Interviewer: What surface does this minibinder cover on its target, a heme-binding protein from Pseudomonadota?

The target sequence is: MKTRFALTLADARHVAATAEAEAAKNGWSVVIAIVDEGGHLVLLQRIDGTQPASAEIATQKARTAALFKRPSKALEDIVAGGRVAMLSLPGITAVEGGLPLVYRGDIVGAIGVSGVQSFQDGIVAKAGADSLDDGQS

The starting binder is: SRAARILARMREIVRRLRDDADELDPDDVGELIDEFWDLLEALDGDPEDDRIAAAYFGQLFQAIAAIHQ

The predicted pose of the binder on its target:
Amino acid sequence: MKTRFALTLADARHVAATAEAEAAKNGWSVVIAIVDEGGHLVLLQRIDGTQPASAEIATQKARTAALFKRPSKALEDIVAGGRVAMLSLPGITAVEGGLPLVYRGDIVGAIGVSGVQSFQDGIVAKAGADSLDDGQS
Amino acid sequence: SRAARILARMREIVRRLRDDADELDPDDVGELIDEFWDLLEALDGDPEDDRIAAAYFGQLFQAIAAIHQ
Repeated sequence: MKTRFALTLADARHVAATAEAEAAKNGWSVVIAIVDEGGHLVLLQRIDGTQPASAEIATQKARTAALFKRPSKALEDIVAGGRVAMLSLPGITAVEGGLPLVYRGDIVGAIGVSGVQSFQDGIVAKAGADSLDDGQS
Repeated sequence: SRAARILARMREIVRRLRDDADELDPDDVGELIDEFWDLLEALDGDPEDDRIAAAYFGQLFQAIAAIHQ
């Protein structure tokens, strides 16, 4: 029987705070969503000034990354390569800004970010995700 | 055809995740997802094949979501 790490609310708060700090450093207003390994919402925060539609989009990016166990950008790249049939998938977001949260080799959840351009959303998401590494490599 | 074999394997992966979930640990699920992604990238890019693959991709998402219910 294997032991696996699980995301706590305290972990989600730390990840979100780190992502928020990165957004603030750049002057970006975003929504940050954290989901668990099953794609269920743990934490959602909308920074003042962010368009409200970004709340759902950030959540979808996080869920996509958690369930497919890879960055939401992976599907964006397939669509950018001309394979546009993938755009018709309800509940799946083929846009950069969703990343799995990994601790000691376990995917414990995902972060999703929306509110600025998708590559900027990705920068914020990466900052949050990297904070979970805790100096381990 | 090669495309038909790729699509058939994609369908079987979806079936495994949908029907055999209790036999799969998280690493097994991850390996099946990785294989599905490799198959999608190997597919010939024909629009009809992509429409079929997109249907399986949506079913994959639903099957994975059901594992976590």

Designer: The binder's second and third helices cover a hydrophobic patch formed by target Leu67, Phe68, Leu75, Ile78 and Met86, bordered by Lys69, Arg70 and Arg83. All structures and outcomes here come from comparing computed models, and none is measured.

Interviewer: The first candidate is F57S+F61N+I64R, in helix 3. All three original residues touch target Phe68, and Phe61 and Ile64 also meet target Leu67. Does it gain or lose affinity?

Designer: It loses heavily in the prediction, so the starting design stays. No reliable binding pose emerges, probably because polar side chains suit this oily patch poorly, though no single replacement can be blamed.

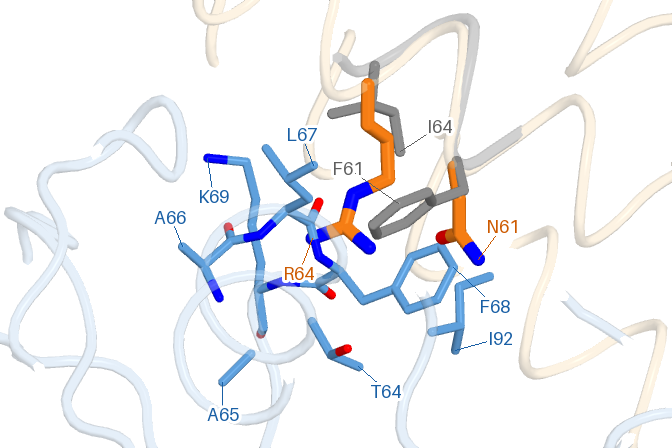
F61N and I64R are overlaid on the earlier pose near target Leu67, Phe68 and Ile92, with old side chains gray, new ones orange and target residues blue. Each close-up shows one of several predicted models, with close polar atoms joined by dashes; the discussion ignores those that don't recur across predictions.

Interviewer: Binder His68, near the end of helix 3, rests against target Glu37 and Gly38. What happens to affinity with H68Y?

Designer: Predicted affinity rises, making this the best design so far. Tyrosine keeps both contacts and adds a hydrogen bond to target Lys69, which may explain the gain in this setting.

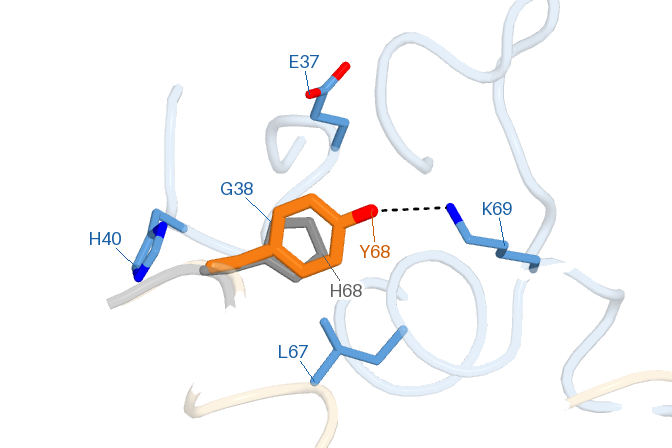
H68Y is shown with target Glu37, Gly38 and Lys69.

Interviewer: Binder Phe57 touches target Phe68, Leu75, Met86 and Leu89, Ala65 grazes target Leu67, and Tyr68 makes that hydrogen bond. Does F57W+A65F+Y68L enhance binding?

Designer: No, it greatly reduces predicted binding and is dropped. With no dependable pose, I can only suggest crowding by the larger rings, or the loss of tyrosine's polar contact.

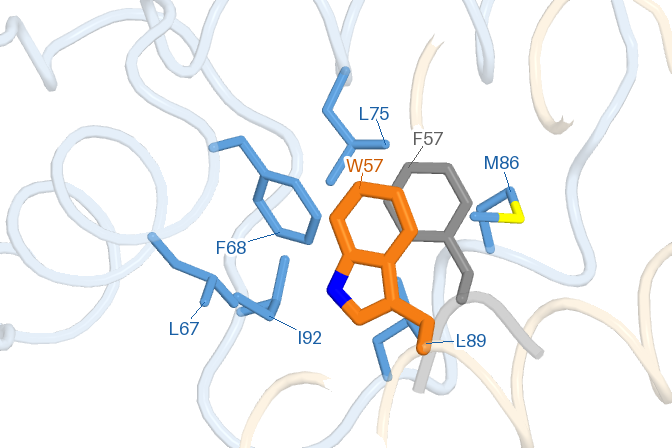
F57W is shown among target Phe68, Leu75, Met86 and Leu89.

Interviewer: True or false: with F57A alone, removing the ring from that same hydrophobic cluster, the binder binds less well.

Designer: True, as modelled, so Phe57 stays. Alanine reaches only target Leu89, and binder Val29 and Trp37 each lose a contact. In this design, the ring appears to supply useful packing.

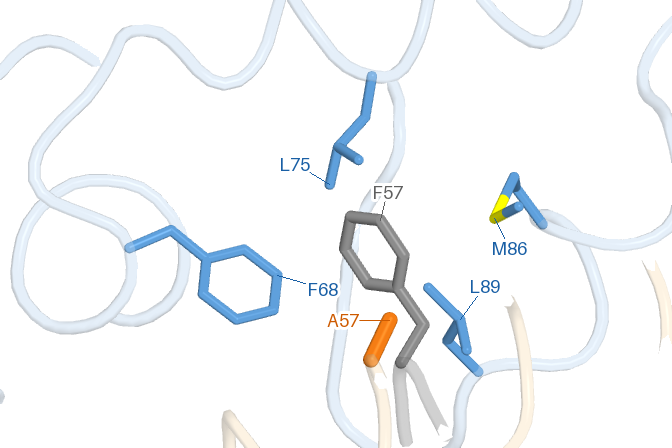
F57A appears beside target Phe68, Leu75, Met86 and Leu89.

Interviewer: In helix 2, Gly30 grazes target Lys69, and Trp37 lies against target Phe68, Arg70, Ala74, Leu75 and Ile78. Binder Phe61 covers target Leu67, Phe68 and their neighbours. Tell me if G30K+W37F+F61A compromises binding.

Designer: It doesn't; it strengthens predicted binding, and all three carry forward. Lys30 meets target Lys69 and Ile107, Phe37 keeps tryptophan's partners except Ala74, and Ala61 touches target Phe68 and Leu89. Smaller side chains may let the helices settle better, but the contributions can't be separated.

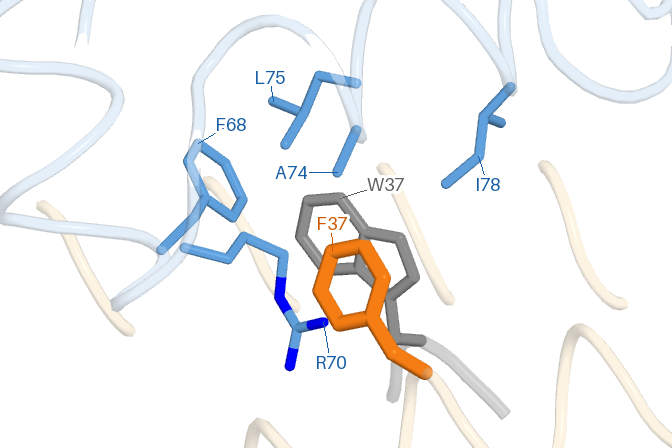
W37F is shown with target Phe68, Arg70, Leu75 and Ile78.

Interviewer: Asp34, in the binder's second helix, forms a salt bridge with target Arg70. Is D34Q bad news for binding?

Designer: Yes, predicted binding suffers badly, so Asp34 stays. No convincing pose remains. Glutamine can hydrogen-bond but is neutral, which suggests that the charge pairing matters.

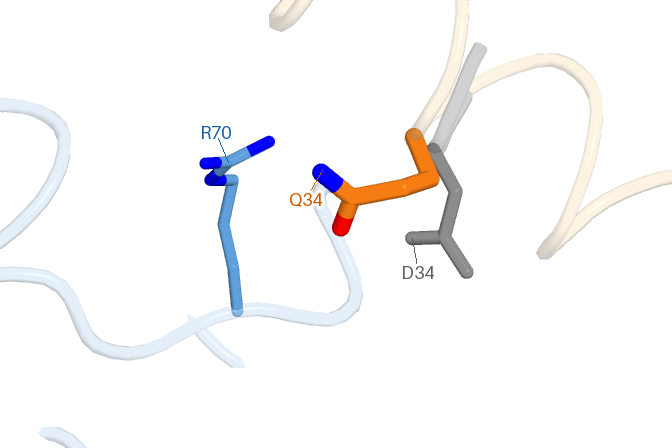
D34Q is shown beside target Arg70.

Interviewer: Binder Tyr68 now touches target Gly38, Leu67 and Lys69, with a backbone hydrogen bond to His40. Does reverting it with Y68H gain or lose affinity?

Designer: Neither, by prediction, and Tyr68 stays. Histidine retains the Gly38 and His40 contacts, while binder Ile33 regains target Lys69. Tyrosine's earlier advantage seems to depend on its surroundings.

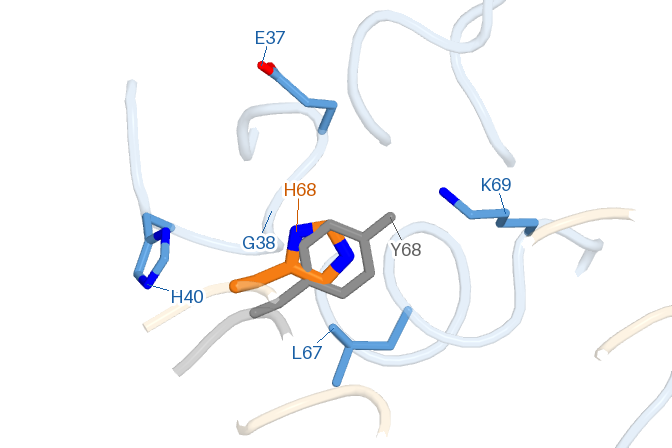
Y68H appears with target Gly38, His40, Leu67 and Lys69.

Interviewer: Binder Pro26, in helix 2, touches target Arg4, loop residue Asp46 has no steady partner, and Phe57 now meets target Phe68, Leu75, Val84 and Leu87. What happens to affinity with P26D+D46G+F57A?

Designer: Computed affinity rises, and this becomes the best design so far. Asp26 takes over binder Asp27's salt bridge to target Arg4, despite the target's negative Glu37 nearby, and Ala57 touches target Met86. F57A hurt earlier, so either its companions compensate or the intervening replacements make the ring dispensable.

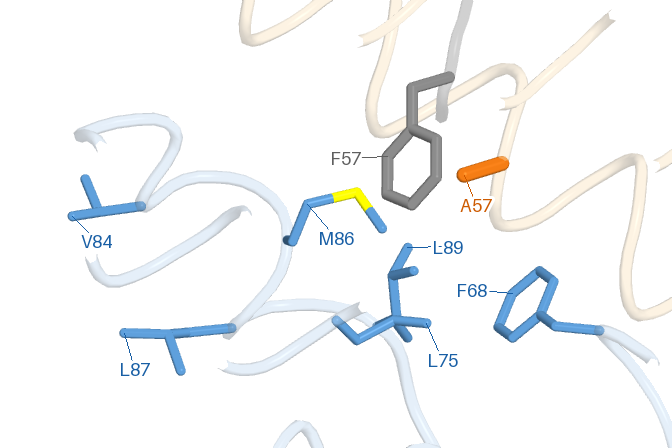
F57A is shown among target Phe68, Leu75, Val84 and Met86.

Interviewer: Binder Ile64, in helix 3, now leans only on target Leu67. Does I64V enhance binding?

Designer: Yes, it enhances modelled binding and is kept. Valine still reaches Leu67, and binder Leu40 regains target Met86. Trimming one carbon while staying hydrophobic may improve the fit elsewhere.

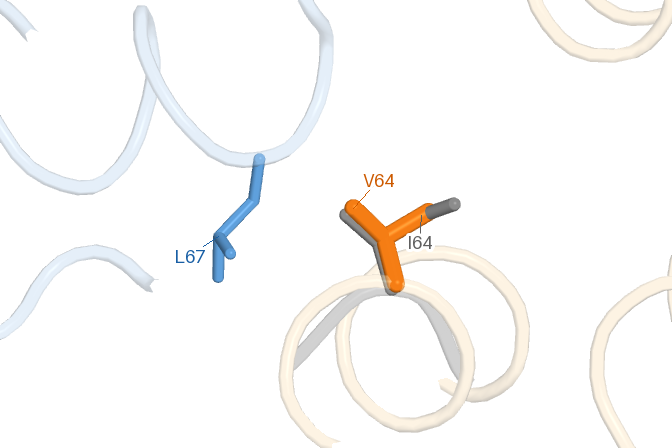
I64V is shown beside target Leu67.

Interviewer: Binder Leu40 touches target Ile78, Arg83 and Met86, and binder Ala54 and Ala57 also meet that methionine. True or false: L40Y+A54M+A57V binds less well.

Designer: True, far less well in the prediction, and it is discarded. Its placement is uncertain. All three side chains grow, so crowding around Met86 is plausible.

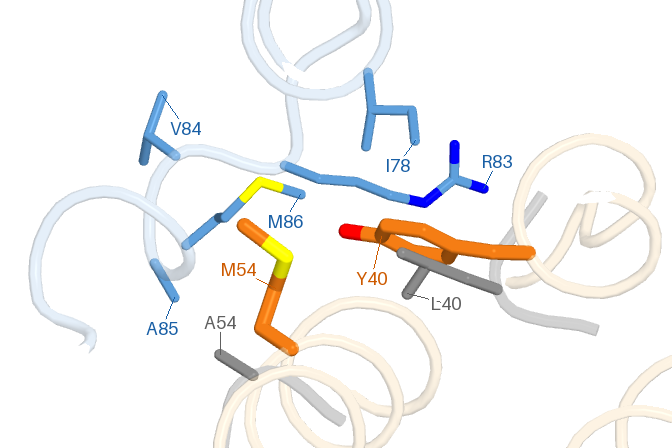
L40Y and A54M appear with target Ile78, Arg83, Ala85 and Met86.

Interviewer: Binder Ile33, in helix 2, sits against target Phe68 and Lys69. Tell me if I33Y compromises binding.

Designer: Yes, predicted binding is severely compromised, so Ile33 stays. The binder finds no credible pose, perhaps because a long ring with a hydroxyl cannot fit where isoleucine does.

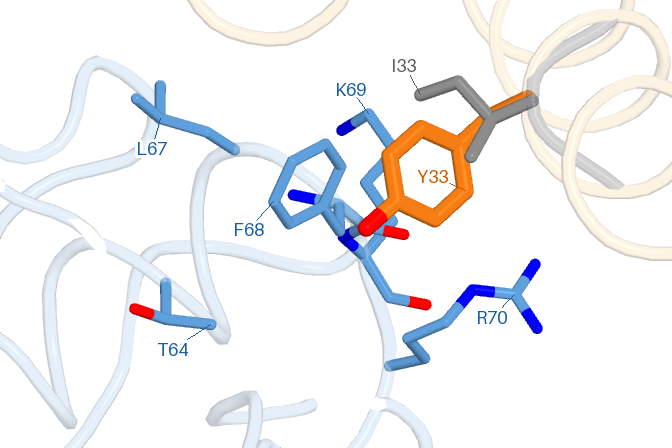
I33Y is overlaid on the earlier pose near target Phe68 and Lys69.

Interviewer: Binder Asp26 lies near target Glu37, Gly58 brushes target Leu89, and Tyr68 now meets target Arg4, Glu37 and Lys69. Is D26F+G58V+Y68N bad news?

Designer: Yes, expected binding suffers greatly, and none is kept. Without a trustworthy pose, added bulk at 26 or 58 and lost packing at 68 all remain possible causes.

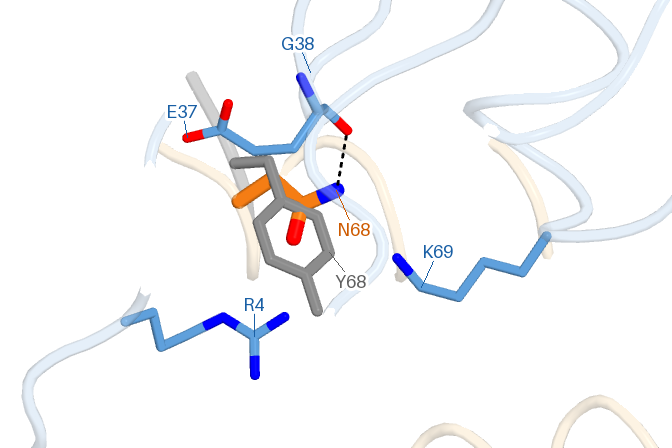
Y68N is shown with target Arg4, Glu37 and Lys69.

Interviewer: Binder Asp20 and Asp38, in helices 1 and 2, lack steady target contacts, while Glu41 has a backbone hydrogen bond to target Arg83. Does D20H+D38E+E41D gain or lose affinity?

Designer: Neither is predicted, so the best design so far stands. Asp41 only grazes Arg83, and the others still lack partners, suggesting that these positions contribute little.

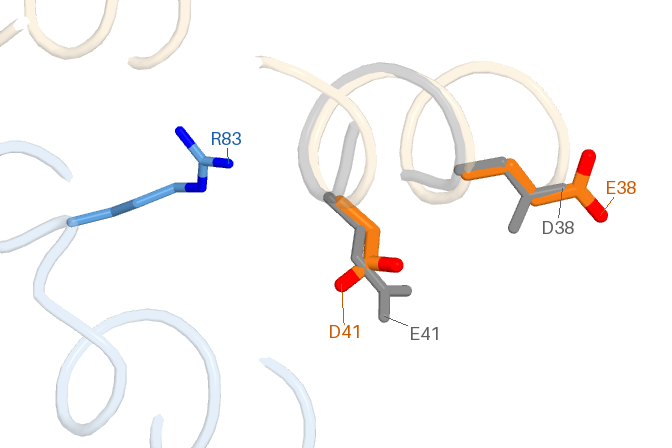
E41D and D38E are shown with target Arg83.

Interviewer: In helix 3, Arg51 skims target Ala85, Ala57 touches target Met86, and Tyr68 meets target Arg4, Glu37 and Lys69. What happens with R51A+A57L+Y68H?

Designer: Predicted affinity falls sharply, and the candidate is dropped. Ala51 still skims Ala85, Leu57 reaches target Phe68 and Leu89, and His68 hydrogen-bonds to target Lys69. Binder Leu43 loses its backbone bond to target Arg83, but the contacts don't explain so large a fall.

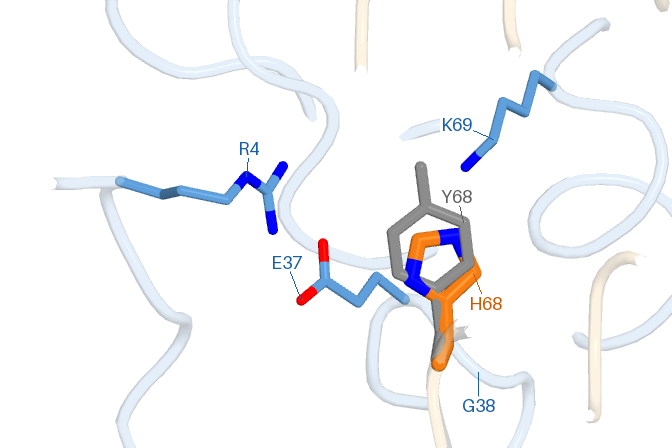
Y68H appears beside target Arg4, Glu37, Gly38 and Lys69.

Interviewer: Binder Phe37 nestles among target Phe68, Arg70, Leu75 and Ile78, Ala61 touches target Leu67 and Phe68, and Tyr68 sits as before. Does F37R+A61S+Y68I enhance binding?

Designer: No, it drastically reduces computed binding and is set aside. No reliable pose emerges. A positive charge in a hydrophobic pocket beside Arg70 is a likely problem, though the other replacements may contribute.

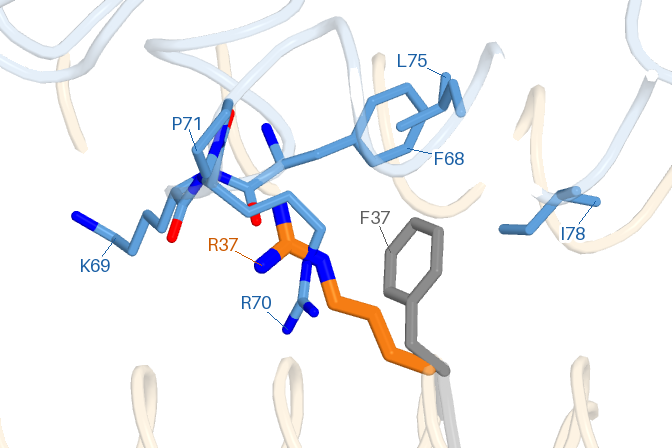
F37R is overlaid on the earlier pose among target Phe68, Arg70, Leu75 and Ile78.

Interviewer: Binder Asp50, in helix 3, forms a salt bridge with target Arg83. True or false: D50W weakens binding.

Designer: True, as predicted, so Asp50 stays. Tryptophan rests against Arg83, but binder Leu40 loses its packing there and Leu43 its backbone bond. The aspartate may hold the arginine in place for these neighbours.

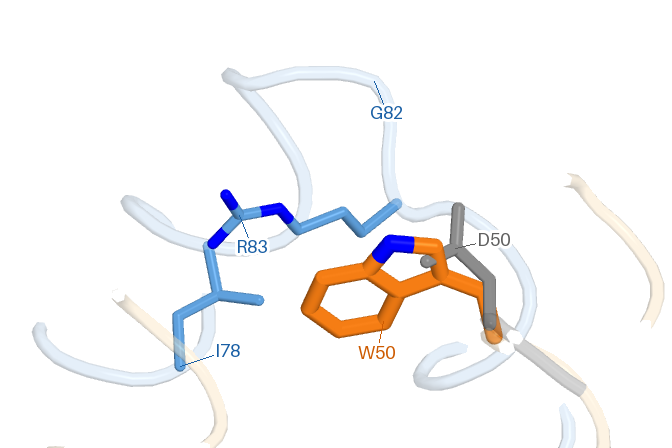
D50W is shown with target Ile78, Gly82 and Arg83.

Interviewer: Binder Leu40 meets target Ile78, Arg83 and Met86, Ala54 meets target Ala85 and Met86, and Ala65 meets target Leu67. Tell me if L40R+A54Y+A65T compromises binding.

Designer: Yes, modelled binding is badly compromised, and nothing carries forward. The pose is unresolved. Arginine might repel Arg83, and tyrosine might overfill alanine's space.

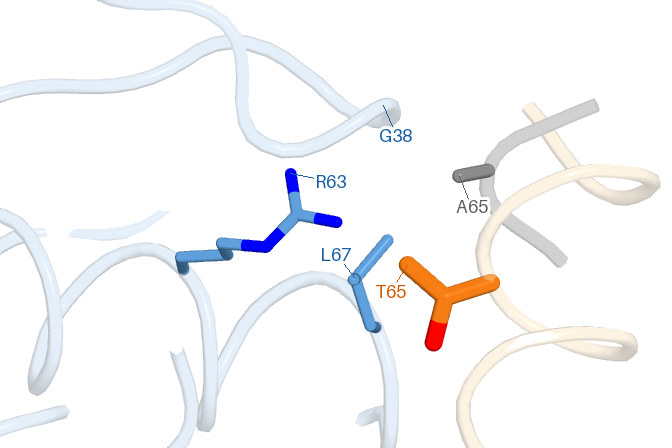
A65T is overlaid on the earlier pose near target Gly38, Arg63 and Leu67.

Interviewer: Binder Lys30 touches target Lys69 and Ile107, loop residue Leu43 bonds through its backbone to target Arg83, and Tyr68 meets target Arg4, Glu37 and Lys69. Is K30Q+L43Q+Y68Q bad news?

Designer: Yes, predicted binding suffers, so it isn't kept. Gln30 hydrogen-bonds to the backbone of target Lys69, Gln43 keeps the Arg83 bond, and Gln68 touches target Glu37 and Gly38. Reduced packing at 30 and 68 may outweigh the new contacts.

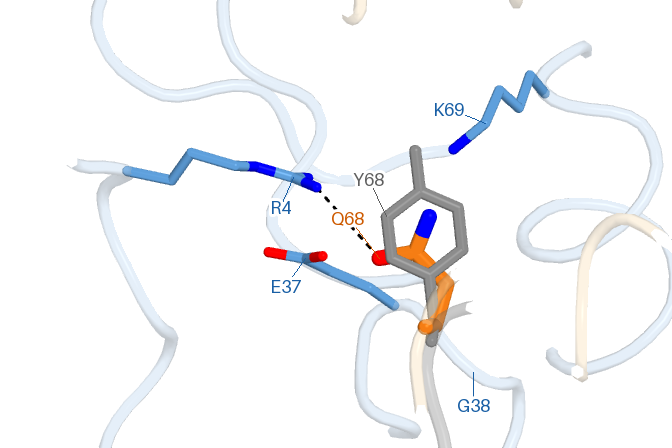
Y68Q appears with target Arg4, Glu37, Gly38 and Lys69.

Interviewer: Which design is best overall?

Designer: The one carrying P26D+G30K+W37F+D46G+F57A+F61A+I64V+H68Y, which has a confidently modelled interface and is predicted to bind far better than the start.

Its sequence is: SRAARILARMREIVRRLRDDADELDDDDVKELIDEFFDLLEALDGGPEDDRIAAAYAGQLAQAVAAIYQ

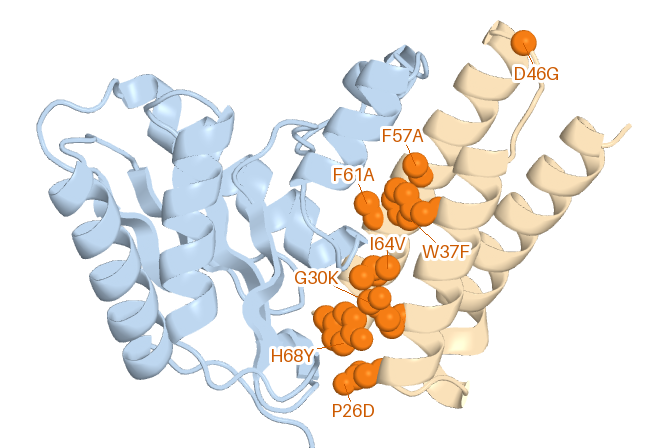
The final complex shows the target in pale blue, the binder in pale orange and the changed side chains as orange spheres.

Interviewer: What does this target want from a binder?

Designer: The predictions favor a hydrophobic centre with acidic partners at its edge. Binder Ile33, Phe37, Leu40 and Leu60 cover target Phe68, Leu75, Ile78 and Met86. Binder Asp34 and Asp50 pair with target Arg70 and Arg83, and replacing either alone weakens predicted binding. Asp27 adds a bridge to target Lys2.

On helix 3, they favor small side chains: alanines at 54, 57, 61 and 65, and valine at 64, though only valine's benefit is isolated. Tyrosine suits position 68, with histidine comparable in one setting. They argue against losing those salt bridges, putting charged residues on the hydrophobic patch, or adding bulk at binder positions 33, 40 and 54.